Designing a nanobody against an NTF2 fold protein from Enterobacteriaceae

The site on this NTF2 fold domain-containing protein posed a problem of mixed chemistry. Its helical surface interleaved aliphatic and aromatic side chains with glutamates, lysines and an arginine, so a binder had to cover nonpolar patches while accommodating charges of both signs. All structures here were modeled, and every effect on binding is a prediction, not a measurement.

Target sequence: MDFLVNSREMALELSYVYVKYIYGKEKAEFQKPYSITDDNAYWKIEGKKPETLGGNFTILIAKKDGQVLNVIHTK

Starting nanobody (VHH): QVQLQESGGGLVQAGGSLRLSCAASGSILGELITDWDRQAPGKQRELVATISRFGFTAYADSVKGRFTISRDNAKNTVYLQMNSLKPEDTAVYYCNAEKLRDAESSEEYWGQGTQVTVSS

Numbering runs sequentially along each chain and follows no antibody scheme. Initially, the binder's CDR2 loop lay along the target helix from Glu9 to Tyr21, CDR1 and nearby framework residues reached target Lys20 and Lys25, and CDR3 stretched from target Leu12 and Tyr16 to the loop around Lys32. Each variant was built on the best design so far, the incumbent, and compared with it.

The first edit took CDR3 serine 106, which only grazed target Glu29 and Lys32, to glycine. The variant ranked worse. Gly106 had no stable contact, and distant backbone hydrogen bonds from binder Ala49 and Thr50 to target Tyr21 disappeared. A more flexible loop may have shifted the pose, though the local contacts explained little.

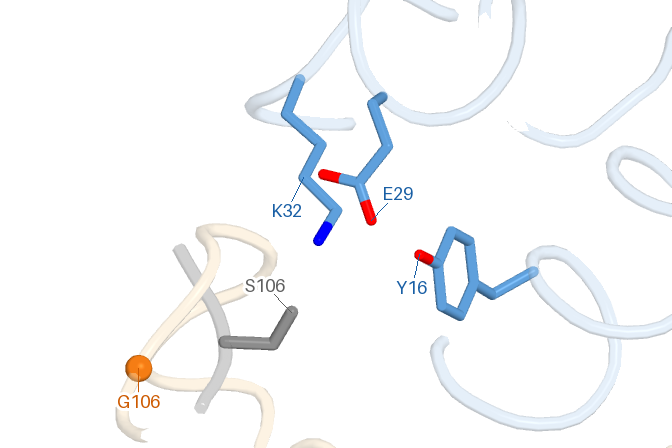
Binder serine 106 to glycine near target Tyr16, Glu29 and Lys32, with the old side chain gray, the new one orange and target residues blue. The close-ups each come from a single predicted structure, whose polar contacts are dashed; the text follows the consensus of the predictions, so the two can differ.

In CDR2, alanine 58 lay against target Tyr21 and hydrogen-bonded to it through the backbone. Changing it to isoleucine was predicted to boost binding, and the variant became the incumbent. Ile58 reached target Val17 and Tyr18 as well as Tyr21, probably filling nonpolar space that a methyl group had left open. Meanwhile, binder Glu98 gained a salt bridge to target Lys25 as binder Asp35 and Asp37 lost theirs.

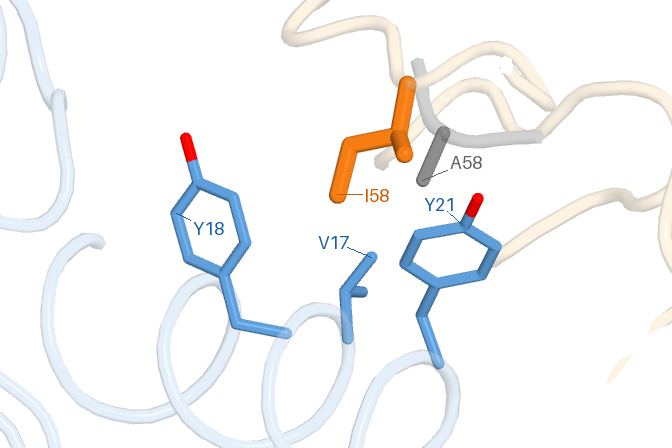
Binder alanine 58 to isoleucine, with target Val17, Tyr18 and Tyr21.

Next came arginine 101 to glutamate, at a CDR3 position whose backbone hydrogen-bonded to target Lys32. This scored below the incumbent. Glu101 made no lasting contact, and binder Ser106 lost its backbone bond to target Glu29. The likely cost was a loosened loop, since the arginine had formed no salt bridge to lose.

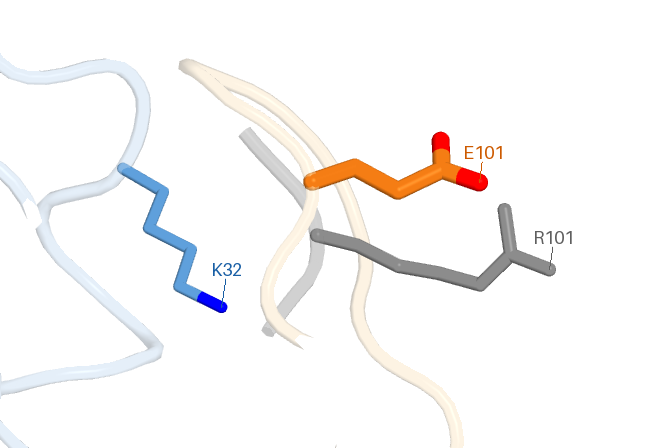
Binder arginine 101 to glutamate, beside target Lys32.

Two CDR3 acids were then changed together, aspartate 102 to glutamate and glutamate 108 to aspartate. Asp102 had only brushed target Lys32 and Pro33, while Glu108 lay against target Lys25 in a salt bridge. The pair ranked better, and both edits were carried forward. Glu102 formed a salt bridge with target Arg8 and rested on Leu12, while Asp108 kept the Lys25 bridge. The longer reach at 102 was a plausible cause, but neither edit was tested alone.

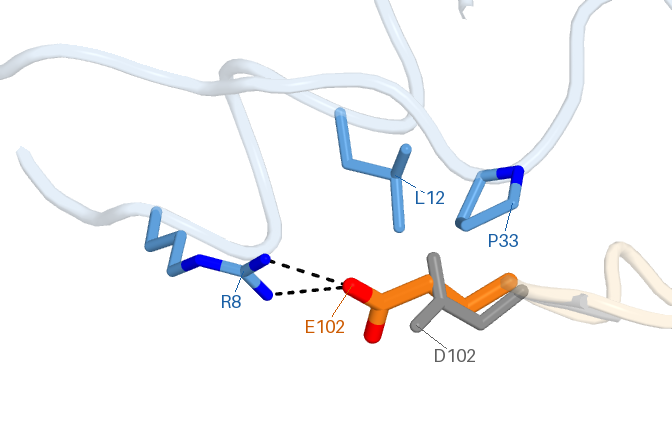
Binder aspartate 102 to glutamate, with target Arg8, Leu12 and Pro33.

Another variant combined isoleucine 33 to phenylalanine in CDR1 with glutamate 98 to asparagine in CDR3. Ile33 sat on target Glu13, Tyr16 and Val17. Glu98 bridged to target Lys20 and Lys25 and hydrogen-bonded to Tyr16, although it lay near the like-charged Glu29. Predicted binding diminished sharply. Phe33 touched the same residues as before, whereas Asn98 kept only the Tyr16 bond. Lost charge pairing, crowding by the ring, or both could have been responsible.

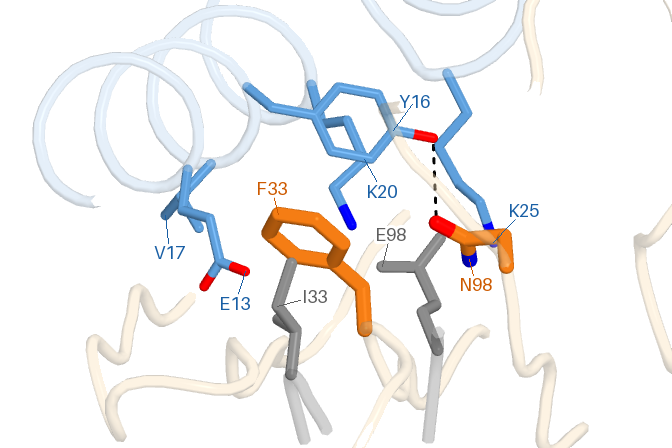
Binder isoleucine 33 to phenylalanine and glutamate 98 to asparagine, with target Glu13, Tyr16, Val17, Lys20 and Lys25.

Serine 105, in CDR3, made only glancing contact with target Glu29 and Lys32 and was changed to proline. The ranking hardly moved. Pro105 was just as peripheral, and the loop apparently tolerated its rigid ring.

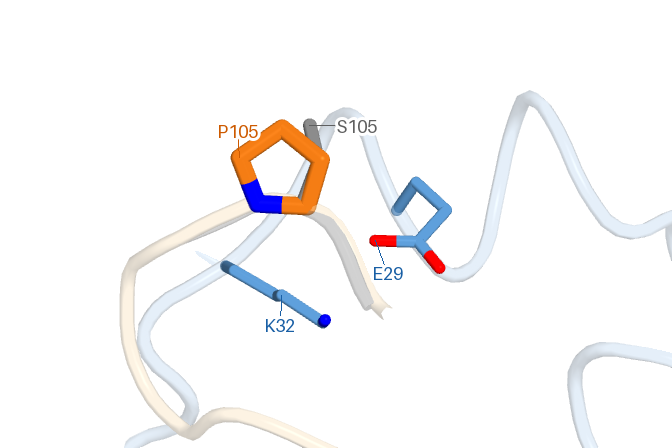
Binder serine 105 to proline, near target Glu29 and Lys32.

Isoleucine 33 to phenylalanine was also paired with glutamate 102 to glutamine, altering the residue over target Glu13, Tyr16 and Val17 and the one that met target Arg8 and Leu12. The variant scored far below the incumbent. Neutral Gln102 lost the Arg8 salt bridge. Phe33 kept its partners, but neighboring binder Ser52 and Glu98 lost packing against the helix. Both variants containing Phe33 had fared badly, yet each had also removed a paired acid, so the blame could not be assigned.

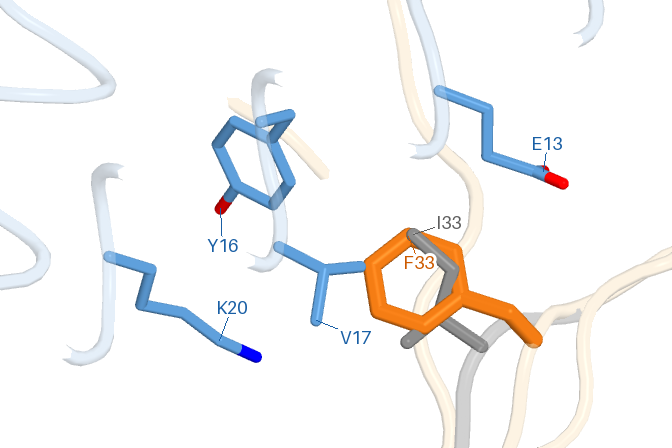
Binder isoleucine 33 to phenylalanine, with target Glu13, Tyr16, Val17 and Lys20.

Isoleucine 33 to tyrosine was then tried with serine 52 to arginine. Besides the Ile33 contacts with target Glu13, Tyr16 and Val17, this involved a CDR2 serine that lay against Glu13 and hydrogen-bonded to it. The result ranked far worse. No reliable binding arrangement emerged, so new contacts could not be read. Two large side chains may simply have been too much for this stretch of helix, despite arginine's complementary charge.

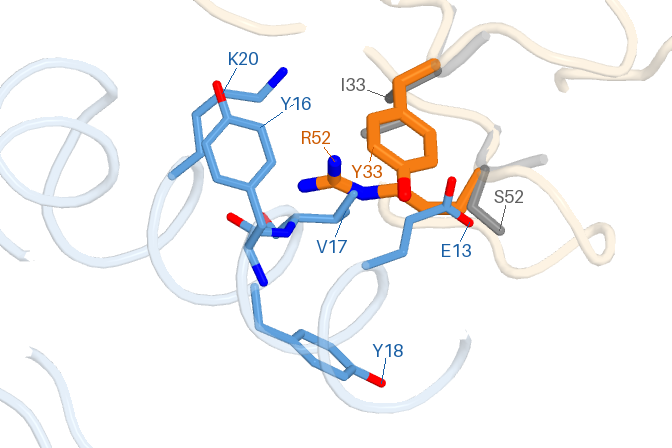
Binder isoleucine 33 to tyrosine and serine 52 to arginine, laid onto the earlier design's pose beside target Glu13, Tyr16, Val17, Tyr18 and Lys20.

In CDR3, leucine 100 to glycine came with serine 105 to threonine. Leu100 covered target Leu12, Glu13 and Tyr16, while Ser105 skimmed Glu29 and Lys32. Together the edits were predicted to diminish binding greatly. Gly100 scarcely met the target, Thr105 had no persistent contact, and the bridge from binder Glu102 to target Arg8 vanished. Removing the side chain at 100 may have left the loop unsupported, though a contribution from the threonine could not be excluded.

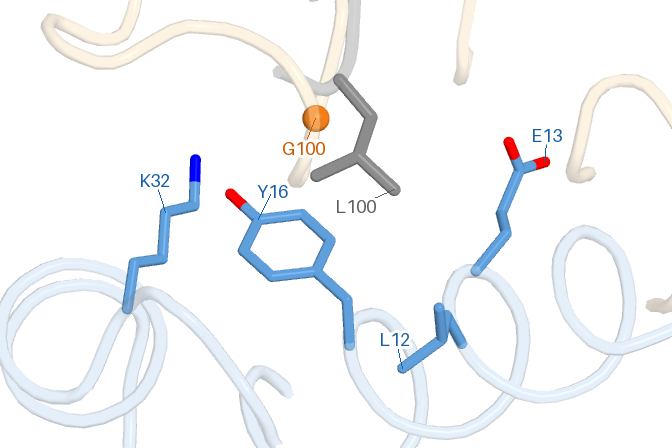
Binder leucine 100 to glycine, with target Leu12, Glu13, Tyr16 and Lys32.

Alanine 103 to valine enlarged a CDR3 residue that lightly touched target Lys32 and Pro33. The variant scored level with the incumbent. Val103 remained at the fringe, where its extra carbons apparently found little to cover.

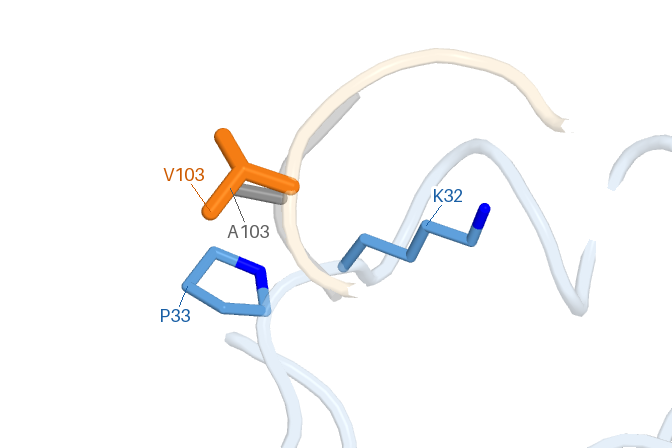
Binder alanine 103 to valine, near target Lys32 and Pro33.

Serine 52, the hydrogen-bonding partner of target Glu13, was next changed to threonine. This variant scored above the incumbent and replaced it. Thr52 kept both the bond and the packing. Farther away, binder Ala49 and Thr50 gained backbone hydrogen bonds to target Tyr21, and binder Leu47 settled against target Lys20. Threonine retains the hydroxyl while restricting the backbone more, which may have seated CDR2 better.

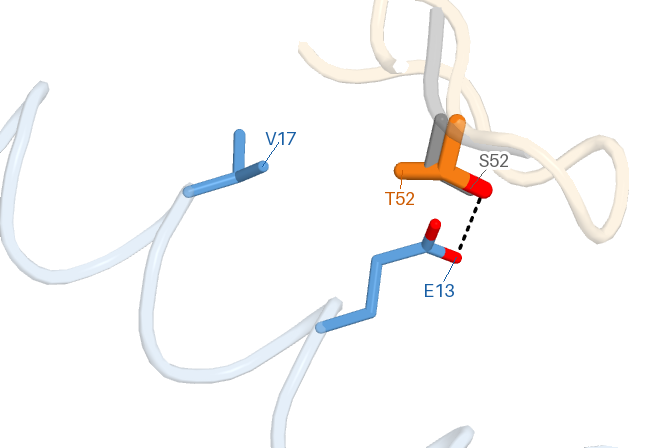
Binder serine 52 to threonine, with target Glu13 and Val17.

Phenylalanine 54 to tyrosine and isoleucine 58 to leucine followed as a CDR2 pair. Phe54 lay over target Glu9, Met10 and Glu13, and Ile58 now contacted target Leu14, Val17, Tyr18 and Tyr21. The combination ranked worse. Tyr54 preserved the old contacts, but Leu58 no longer reached Leu14. That hinted at a poorer fit for leucine's different branching, although this variant alone could not separate the edits.

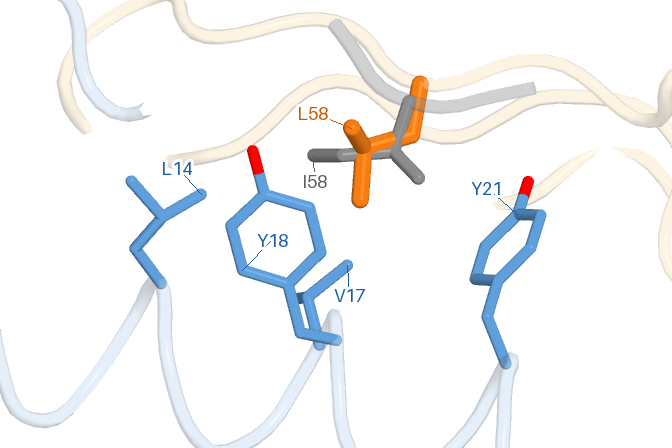
Binder isoleucine 58 to leucine, with target Leu14, Val17, Tyr18 and Tyr21.

Threonine 52 to isoleucine was combined with isoleucine 58 to tryptophan, changing the partner of target Glu13 and the residue on the patch from Leu14 to Tyr21. The variant fell far below the incumbent. Ile52 touched Glu13 and Leu14 but could not donate the hydrogen bond. Trp58 kept the same partners, while binder Ile33 lost target Val17 and binder Phe56 lost target Val5. Either the missing hydroxyl or displacement by the bulky indole might have accounted for the drop.

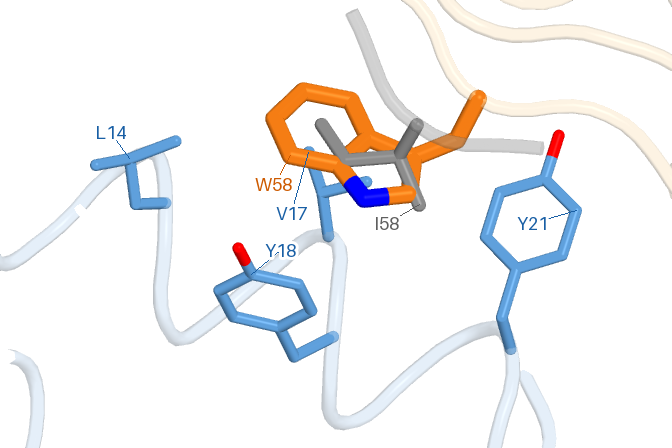
Binder isoleucine 58 to tryptophan, with target Leu14, Val17, Tyr18 and Tyr21.

In CDR1, aspartate 35 formed a salt bridge with target Lys20 and was changed to tryptophan. Predicted binding was essentially unchanged. Trp35 lay against target Val17, Lys20 and Tyr21, so nonpolar contact seemed to offset the lost charge pair.

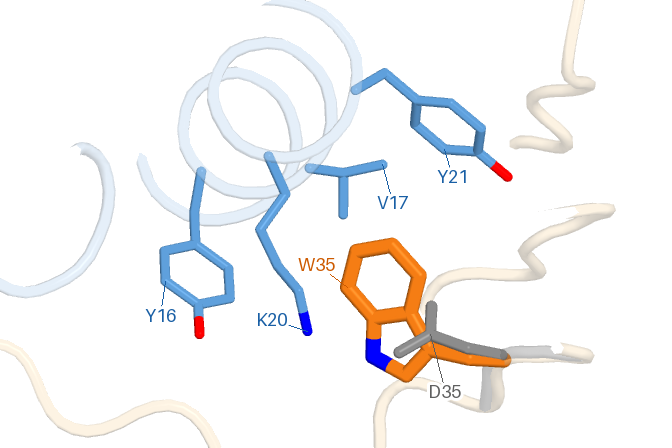
Binder aspartate 35 to tryptophan, with target Tyr16, Val17, Lys20 and Tyr21.

Threonine 52, still bonded to target Glu13, was then changed alone to tyrosine. This ranked far worse. Tyr52 spread over target Glu13, Leu14 and Val17 without making the hydrogen bond, and binder Ile58 lost its backbone bond to target Tyr21. Wider contact was no advantage here, probably because the position needed a hydroxyl held close to the backbone and had little room for a ring.

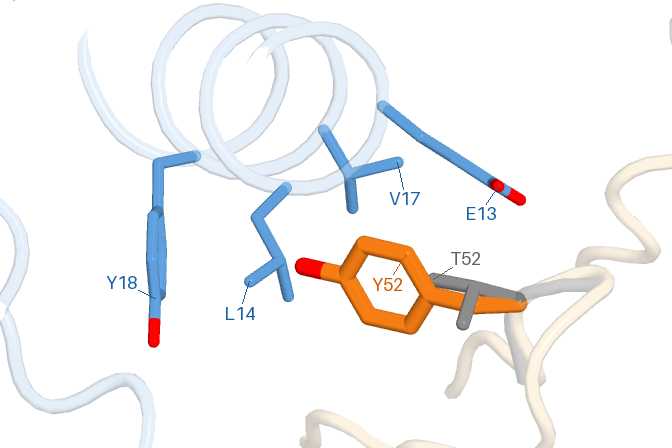
Binder threonine 52 to tyrosine, with target Glu13, Leu14, Val17 and Tyr18.

Phenylalanine 54 to tyrosine was tested by itself, at the ring covering target Glu9, Met10 and Glu13. It scored about even with the incumbent. Tyr54 stayed on Met10 and Glu13, though it lost the Glu9 contact and the backbone bond to Glu13. Its tolerance here pointed to leucine at 58 as the likelier liability in the earlier pair.

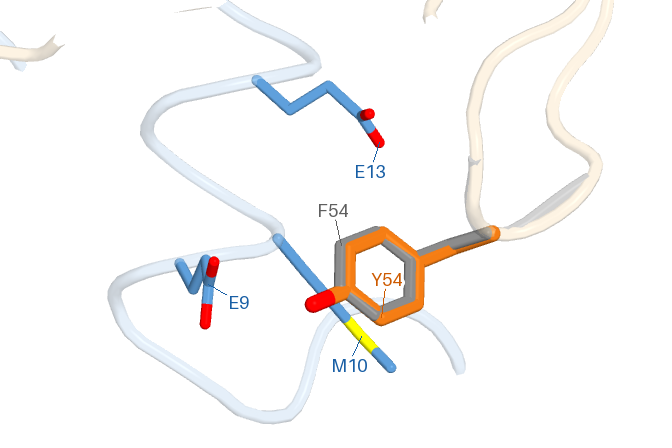
Binder phenylalanine 54 to tyrosine, with target Glu9, Met10 and Glu13.

Leucine 100 to glutamine put a polar group in place of the side chain lying on target Leu12, Glu13 and Tyr16. The ranking stayed about the same. Gln100 remained against Tyr16 and added a hydrogen bond to target Lys32, which perhaps compensated for reduced packing. The position evidently did not have to be strictly nonpolar.

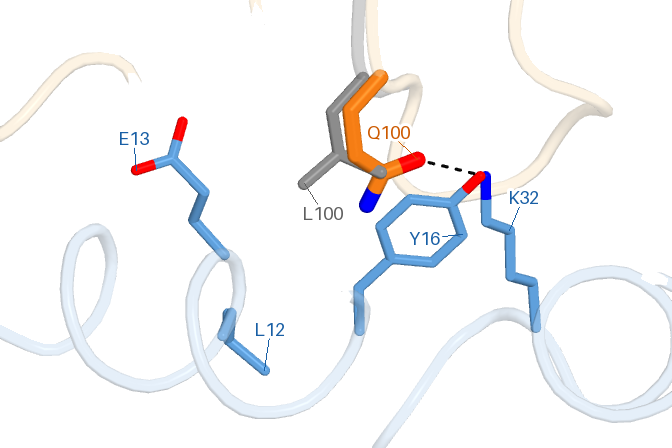
Binder leucine 100 to glutamine, with target Leu12, Glu13, Tyr16 and Lys32.

Arginine 53 to glutamate was paired with isoleucine 58 to alanine. Arg53, in CDR2, formed salt bridges with target Glu9 and Glu13, and Ile58 covered target Leu14, Val17, Tyr18 and Tyr21. The edits were predicted to diminish binding. Glu53 lost the bridges and placed a negative charge beside Glu13, while Ala58 retained only Tyr21. Alanine had already ranked below isoleucine there, so the separate cost of reversing the charge remained unknown.

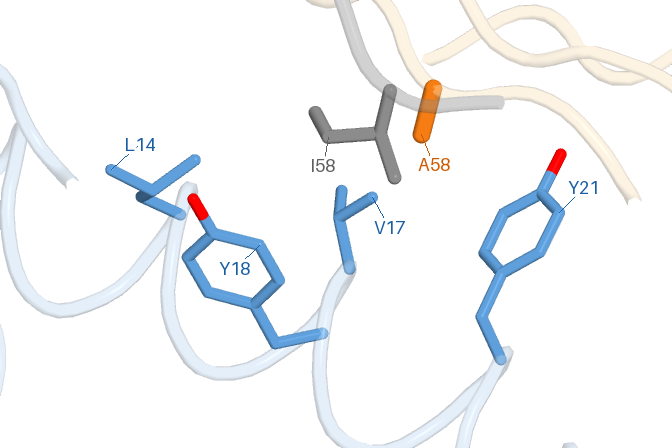
Binder isoleucine 58 to alanine, with target Leu14, Val17, Tyr18 and Tyr21.

Arginine 101, whose backbone bonded to target Lys32, was changed to aspartate. This made little difference to the ranking. Asp101 preserved the bond that glutamate had lost on an earlier incumbent. Together the results suggested that backbone placement mattered more than charge, though the contacts did not explain why the two acids differed.

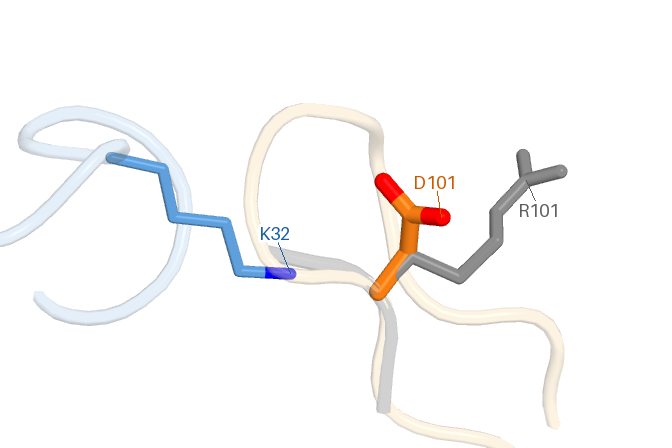
Binder arginine 101 to aspartate, beside target Lys32.

The best design overall carried alanine 58 to isoleucine, aspartate 102 to glutamate, glutamate 108 to aspartate and serine 52 to threonine. It ranked far better than the starting nanobody, and its interface was modeled with confidence.

Final sequence: QVQLQESGGGLVQAGGSLRLSCAASGSILGELITDWDRQAPGKQRELVATITRFGFTIYADSVKGRFTISRDNAKNTVYLQMNSLKPEDTAVYYCNAEKLREAESSEDYWGQGTQVTVSS

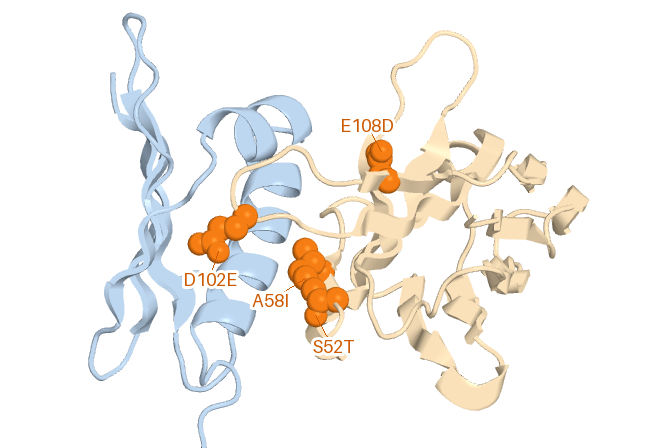
The whole final complex, with the target pale blue, the binder pale orange and side chains that differ from the start shown as orange spheres.

The predictions favored a closely fitted CDR2, with the clearest evidence at binder positions 52 and 58. Position 52 wanted a small hydroxyl side chain for target Glu13, preferably threonine. Position 58 wanted a medium, beta-branched hydrophobe, isoleucine, on target Leu14, Val17, Tyr18 and Tyr21. Around them, binder Thr50 held target Tyr21, Phe56 covered target Leu4, Val5 and Leu14, and either phenylalanine or tyrosine served at 54.

The favored design also matched the surrounding charges, with binder Arg53 facing target Glu9 and Glu13, Glu98 facing Lys20 and Lys25, Glu102 reaching Arg8, and Asp108 meeting Lys25. Support for these came only from combined edits, as it did for keeping isoleucine at binder position 33. Position 100 accepted leucine or glutamine against target Tyr16, and positions 35, 103 and 105 tolerated the single edits tried without gaining from them. The predictions argued against bulk at 52 and glycine at 106, and less certainly against aromatic rings at 33 or 58, glycine at 100, and removing the paired charges.